# Fitting a nanobody to a helix and strand surface of YgiN

The nanobody covers a patch of quinol monooxygenase YgiN, from Propionibacteriales, where a helical stretch lies beside a beta strand. Leucine, isoleucine and valine side chains form a hydrophobic surface there, with charged residues close by.

Target sequence: MIVVHAVLRSRPERRMETVAALIAMQHAVRTNDDGCLHYAFVADLEDDCLFTCVEEWTDLDALREHLASPHMAALDAVLADTAEGPADIRVFEAVPTEITPV

Starting binder: EVQLVESGGGLVQPGGSLRLSCAASRFTSRIFWMYWVRQAPGKGLEWVSEIFFFLGRTKYPDSVKGRFTISRDNAKNTLYLQMNSLRPEDTAVYYCAASEAGRPPVLGGGSAYRGQGTLVTVSS

The two are predicted to dock like this:
Amino acid sequence: MIVVHAVLRSRPERRMETVAALIAMQHAVRTNDDGCLHYAFVADLEDDCLFTCVEEWTDLDALREHLASPHMAALDAVLADTAEGPADIRVFEAVPTEITPV
Amino acid sequence: EVQLVESGGGLVQPGGSLRLSCAASRFTSRIFWMYWVRQAPGKGLEWVSEIFFFLGRTKYPDSVKGRFTISRDNAKNTLYLQMNSLRPEDTAVYYCAASEAGRPPVLGGGSAYRGQGTLVTVSS
Repeated sequence: MIVVHAVLRSRPERRMETVAALIAMQHAVRTNDDGCLHYAFVADLEDDCLFTCVEEWTDLDALREHLASPHMAALDAVLADTAEGPADIRVFEAVPTEITPV
Repeated sequence: EVQLVESGGGLVQPGGSLRLSCAASRFTSRIFWMYWVRQAPGKGLEWVSEIFFFLGRTKYPDSVKGRFTISRDNAKNTLYLQMNSLRPEDTAVYYCAASEAGRPPVLGGGSAYRGQGTLVTVSS
């Protein structure tokens, strides 16, 4: 499983436009991206302009298809104008574990 | 904008080795994959290696697996292709390429950053 955390900051005057684009992106990913196990933008509790995308993918091929998608291109075009810079991205390889109650 | 420059090509005998280099003007956080592709005379582009930048994961087609090794030096913004046990059918112009987030894959019928190429000739 591939885990991605992407952190971005909107320009304050463009926050509402940024949030609308992030919501549309969540919908597009959940609807169209096979191999997406989890995808959510979350807002920081102390900085209204700071957002983190929490992503889980079955494998690298799923992540590659997501990054090549038309909805990824559409989001990038909006964020080029509305964000304060490139996203800070961290990627992890993870093995999901199950906790079995006793 | 990422600019890519390949080097290290030349004439080599069958069974020989070469190391190709690809200098990038800069790596951005939007580049997730880099590739080596080749074009033999009169043929289309053929993928010969890839690397996922964040985890260092690599893949190769069966035609070069075990003979070619892709690697990178993050400090130098440089991608490498070590080619061993070269064969006449490896003769081609070799390109490095990068896939950026929000752009179609280079071999999926889209566009990506690609250098000018470096010629490798494997001949007796």

All structures and outcomes here are computed, and none has been checked by experiment. Numbering is sequential along each chain, without an antibody scheme. Each design modifies the best binder so far, the incumbent, and is compared with it.

## Phe52Val

Phe52Val, in CDR2, is predicted to weaken binding sharply. The phenylalanine rests on target Leu60, Leu63 and Val91, spanning helix and strand, while the variant has no reliable placement. Valine is hydrophobic too, but probably too short to bridge them.

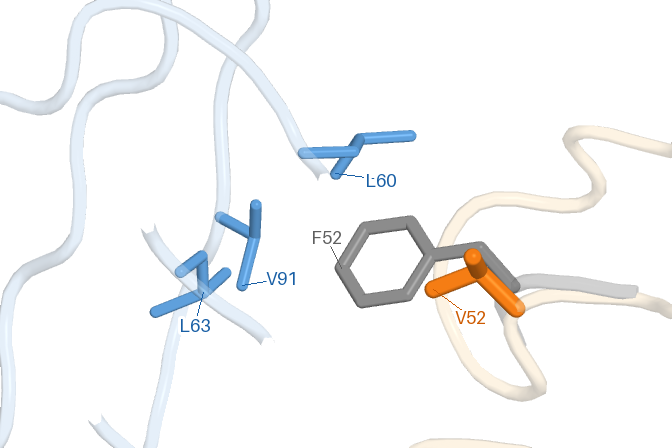
Phe52Val laid onto the earlier pose, with the old side chain gray, the new one orange, and target Leu60, Leu63 and Val91 blue. Each close-up shows one of several predicted models, with close polar atoms joined by dashes; some don't hold up in repeat predictions, and the text doesn't count them.

## Arg30Asn

With Arg30Asn in CDR1, the design ranks far lower. The arginine forms a salt bridge with target Asp76. Asparagine has neither its charge nor its reach, which may be why the prediction no longer settles on a complex.

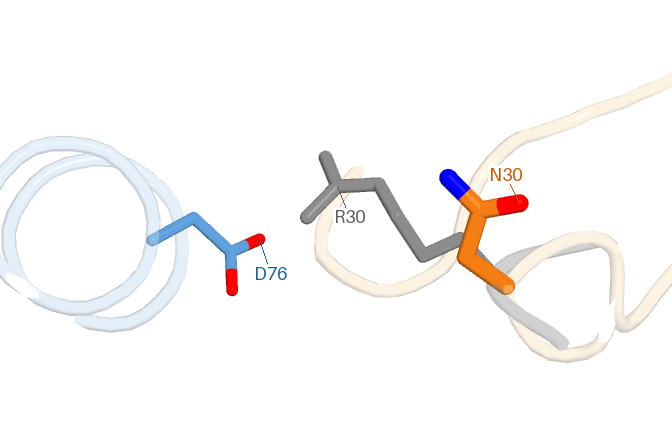
Arg30Asn overlaid on the earlier pose, beside target Asp76.

## Trp33Met

The CDR1 substitution Trp33Met comes out far behind. Tryptophan lies against target Arg64, and its broad ring is a natural partner for arginine. Flexible methionine presumably cannot replace that flat face, and the binder's position becomes uncertain.

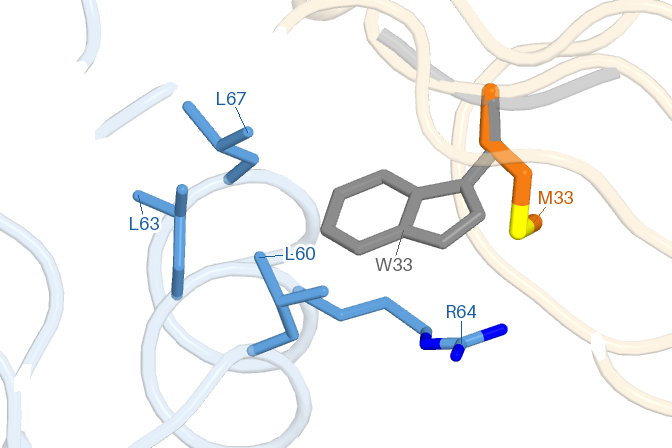
Trp33Met on the earlier pose, with target Leu60, Leu63, Arg64 and Leu67.

## Arg103Met

Arg103Met, in CDR3, leaves the ranking about level. Either side chain only grazes target Ala68, so the charge seems to matter little. Elsewhere, binder Lys59 loses both a salt bridge to target Asp61 and an unfavorable approach to target Arg64, changes that may cancel. The starting design remains the incumbent.

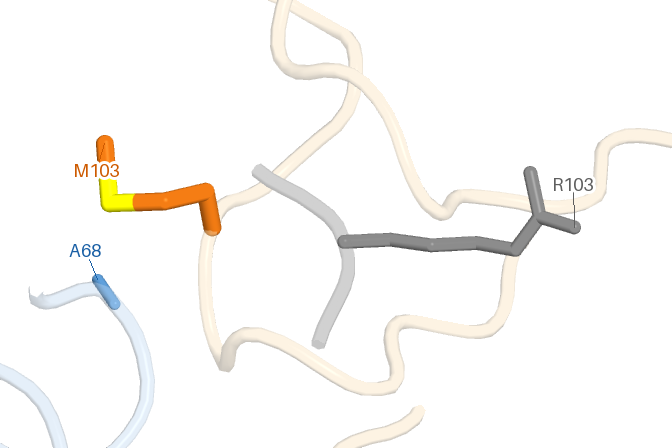
Arg103Met near target Ala68, with the old binder laid onto the new pose.

## Gly102Ile and Pro105Phe

Together, Gly102Ile and Pro105Phe rank much lower. In the incumbent's CDR3, Gly102 brushes target Leu67 and Pro105 has no consistent partner. The variant cannot be placed confidently. Replacing glycine and proline with bulky residues could reshape the loop, but their effects cannot be separated.

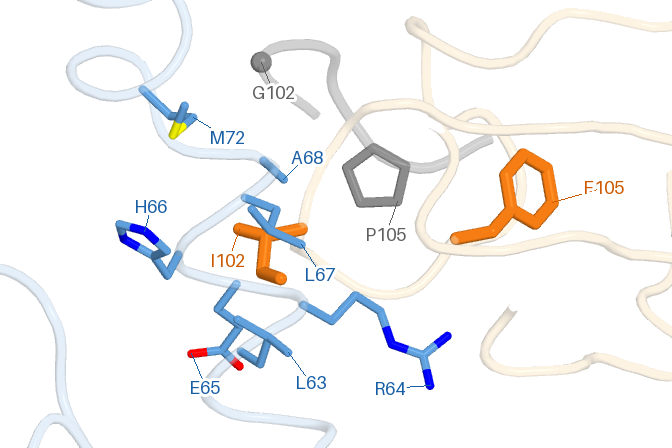
Gly102Ile and Pro105Phe on the earlier pose, with target Leu63 through Ala68 and Met72.

## Phe52Trp

Phe52Trp is predicted to weaken binding greatly. No dependable arrangement replaces phenylalanine's packing against target Leu60, Leu63 and Val91. Since both smaller valine and larger tryptophan fall behind, this site appears to select for shape as well as hydrophobicity.

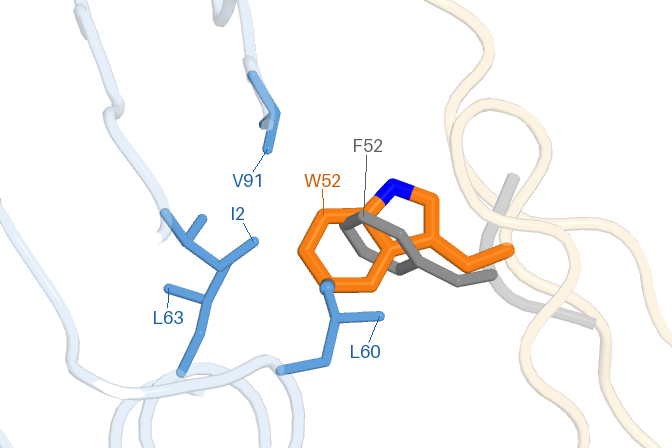
Phe52Trp among target Ile2, Leu60, Leu63 and Val91.

## Pro104Phe

The design carrying Pro104Phe ranks lower. This CDR3 proline has no persistent contact with the target, and the variant's pose is uncertain, so contacts do not explain the result. Proline may help by restraining the loop.

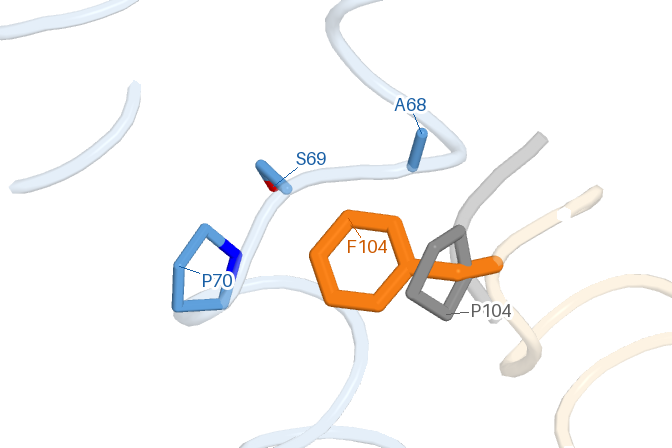
Pro104Phe on the earlier pose, near target Ala68, Ser69 and Pro70.

## Phe54Gly and Ala101Lys

Combining Phe54Gly in CDR2 with Ala101Lys in CDR3 puts the design behind in the prediction. Binder Phe54 covers target Ile89 and Val91, while binder Ala101 lightly touches target Leu67. The pair removes a ring and brings charge near a leucine, and either could account for the poorly defined complex.

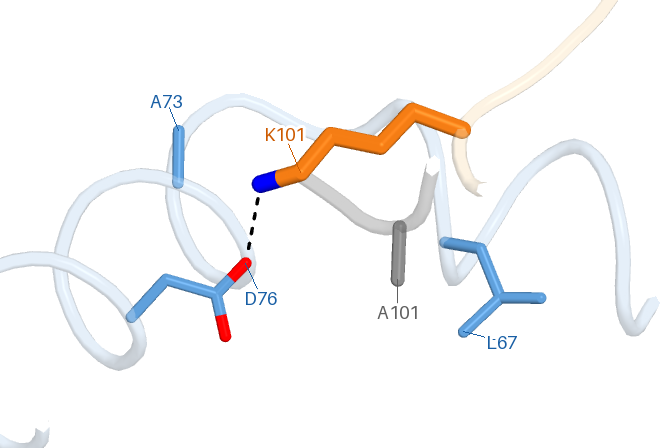
Ala101Lys with target Leu67, Ala73 and Asp76.

## Trp33Ile

Trp33Ile ranks far below the incumbent. The ring that lies on target Arg64 is gone, and no convincing pose emerges. Branched isoleucine fares poorly just as methionine does, suggesting that hydrophobicity alone is insufficient here.

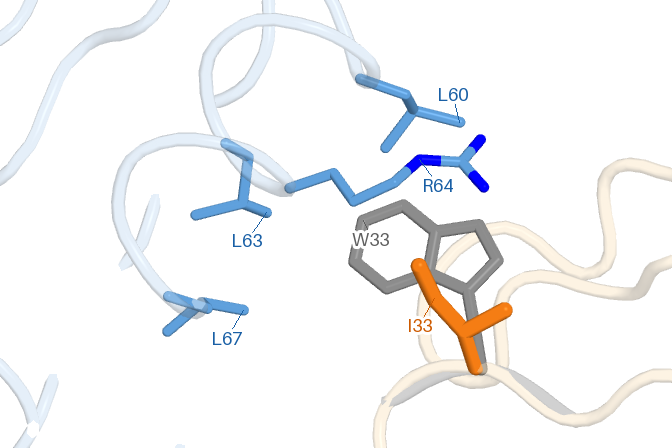
Trp33Ile overlaid on the earlier pose, with target Leu60, Leu63, Arg64 and Leu67.

## Phe54Tyr

Phe54Tyr is predicted to strengthen binding and is carried forward. Tyrosine covers target Ile89 and Val91 as phenylalanine does, preserving the ring on the strand while adding a hydroxyl. No hydrogen bond to that hydroxyl appears, so the local contacts leave the gain unexplained. Binder Lys59 also no longer sits close to target Arg64, which may ease repulsion.

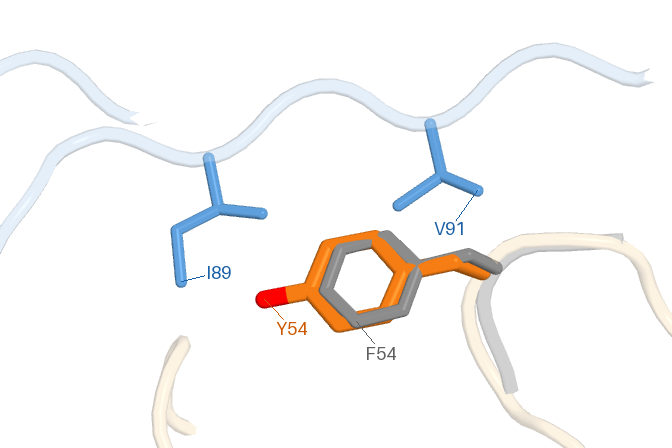
Phe54Tyr against target Ile89 and Val91.

## Tyr54Val and Ala101Met

Against the new incumbent, Tyr54Val with Ala101Met comes out far behind. Before the change, the tyrosine lies on target Ile89 and Val91, and the alanine's backbone hydrogen bonds to that of target Ala68. Afterward the docking is unreliable. Valine may cover too little of the strand, or methionine may crowd the helix.

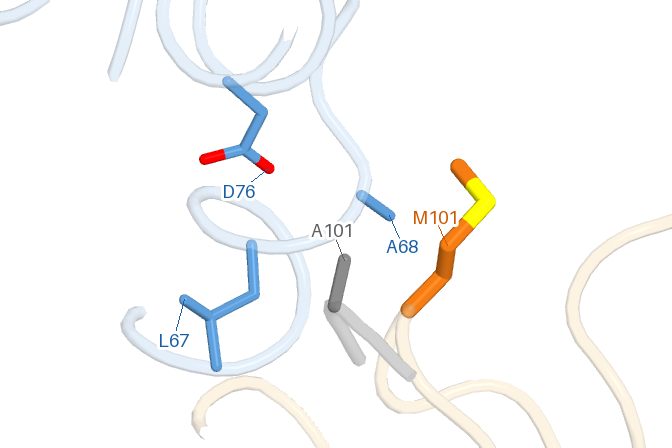
Ala101Met with target Leu67, Ala68 and Asp76.

## Ser29Leu and Glu50Gln

A large drop in rank follows Ser29Leu in CDR1 plus Glu50Gln in CDR2. The serine hydrogen bonds to the backbone of target Ala87, and the glutamate forms a salt bridge with target Arg64. Leucine lacks the hydroxyl and glutamine the charge. Either loss could be what leaves the pose unresolved.

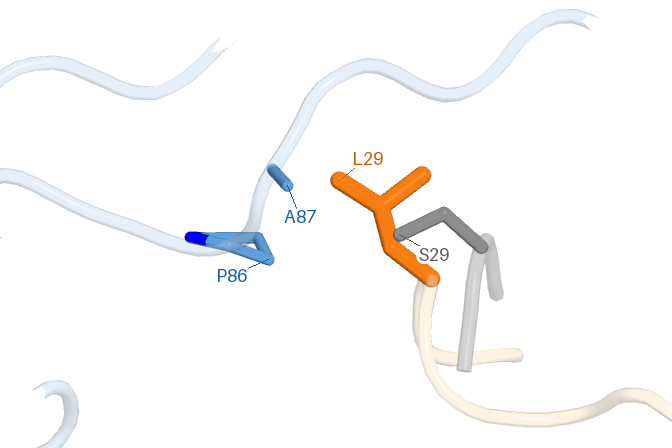
Ser29Leu on the earlier pose, beside target Pro86 and Ala87.

## Trp33Glu

Trp33Glu is predicted to weaken binding severely. In this incumbent, the tryptophan touches target Leu60 and Leu67 as well as Arg64. Glutamate could in principle pair with the arginine, but no trustworthy complex forms. A charge probably suits the leucines poorly, and methionine, isoleucine and glutamate all lack the broad ring.

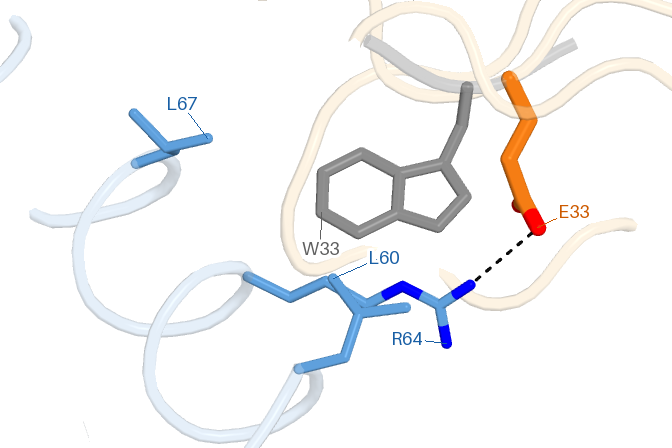
Trp33Glu with target Leu60, Arg64 and Leu67.

## Ser99Phe

Ser99Phe, in CDR3, comes out ahead and joins Phe54Tyr in the incumbent. Serine makes no lasting target contact, whereas phenylalanine reaches target Arg64, Leu67 and Ala68, plausibly filling unused space along the helix. Binder Trp33 trades target Leu67 for Leu63, and binder Ser29 loses its hydrogen bond to target Ala87, which thus seems dispensable in this setting.

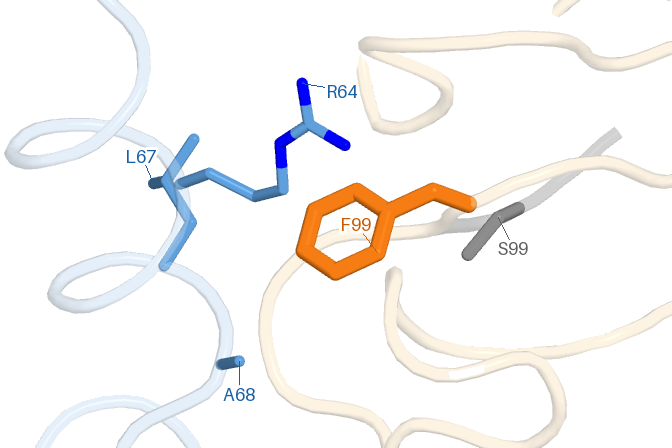
Ser99Phe against target Arg64, Leu67 and Ala68.

## Arg30Lys and Gly109Tyr

Pairing Arg30Lys with Gly109Tyr ranks far lower. The arginine pairs with target Asp76, the CDR3 glycine has no regular contact, and the variant finds no clear position. Lysine keeps the charge but may miss arginine's geometry. Alternatively, tyrosine may disturb the loop, so lysine alone cannot be judged.

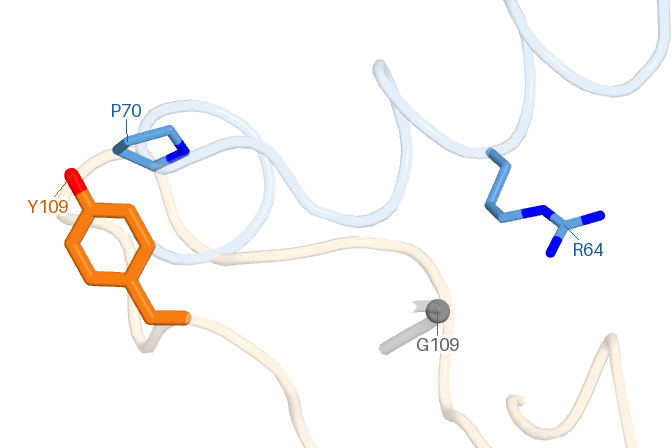
Gly109Tyr on the earlier pose, with target Arg64 and Pro70.

## Arg57Lys and Ala112Tyr

Pairing Arg57Lys in CDR2 with Ala112Tyr in CDR3 ranks higher, and both are kept. Lysine preserves arginine's packing on target Leu60 and its salt bridge with target Glu93. Tyrosine just reaches target Arg64, where alanine has no stable contact, and binder Trp33 regains target Leu67. These modest differences do not reveal which substitution helps.

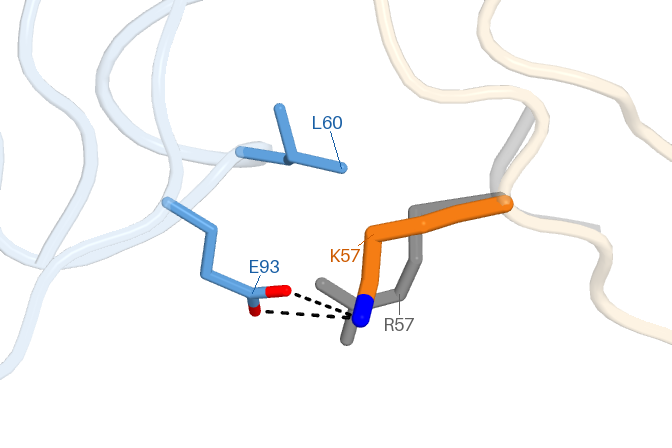
Arg57Lys with target Leu60 and Glu93.

## Arg30His and Phe52Arg

Arg30His with Phe52Arg falls far behind in the prediction, and the incumbent stands. Histidine, shorter and mostly neutral, is unlikely to maintain the salt bridge to target Asp76. The new arginine puts charge where phenylalanine meets target Leu60, Leu63 and Val91. Either could explain the lack of a credible pose.

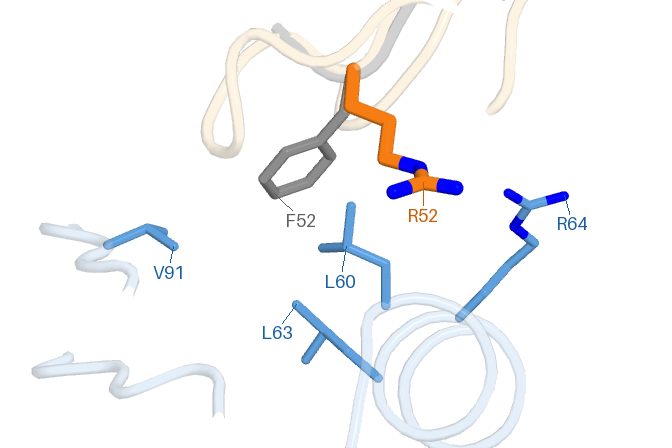
Phe52Arg on the earlier pose, among target Leu60, Leu63, Arg64 and Val91.

## What this target wants from a binder

The best design carries Phe54Tyr, Arg57Lys, Ser99Phe and Ala112Tyr. It ranks far above the start, and its interface is predicted with moderate confidence.

Final binder: EVQLVESGGGLVQPGGSLRLSCAASRFTSRIFWMYWVRQAPGKGLEWVSEIFFYLGKTKYPDSVKGRFTISRDNAKNTLYLQMNSLRPEDTAVYYCAAFEAGRPPVLGGGSYYRGQGTLVTVSS

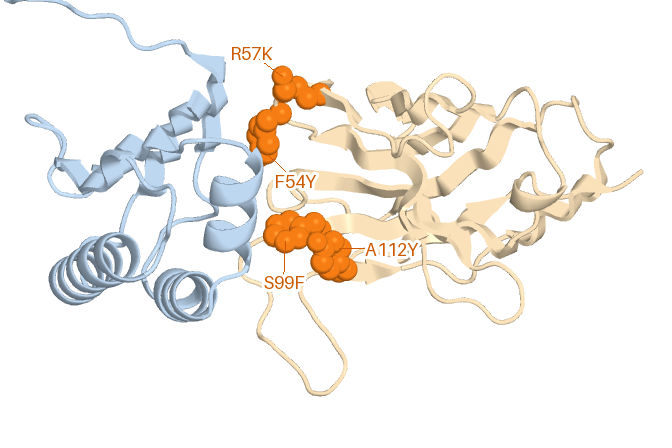
The final complex, with the target pale blue, the binder pale orange and side chains that differ from the start as orange spheres.

The predictions favor aromatic coverage of the hydrophobic patch. Binder Trp33 and Phe99 lie on the target helix around Arg64 and Leu67, binder Phe52 spans target Leu60, Leu63 and Val91, and binder Tyr54 covers target Ile89 and Val91. Tryptophan at 33 and phenylalanine at 52 outrank every replacement tried.

Around those rings, the favored designs keep complementary charges: binder Arg30 for target Asp76, binder Glu50 for target Arg64, and lysine or arginine at binder position 57 for target Glu93. Of these, only Arg30 is tested by a lone substitution.

The predictions argue against resizing the side chain at binder position 52, removing the ring at 33 or neutralizing Arg30. They also disfavor Pro104Phe and, on evidence from paired substitutions only, small residues at 54 and bulky ones at 101, 102, 105 and 109. Added bulk in CDR3 has its clearest support at position 99, where a ring can reach the helix.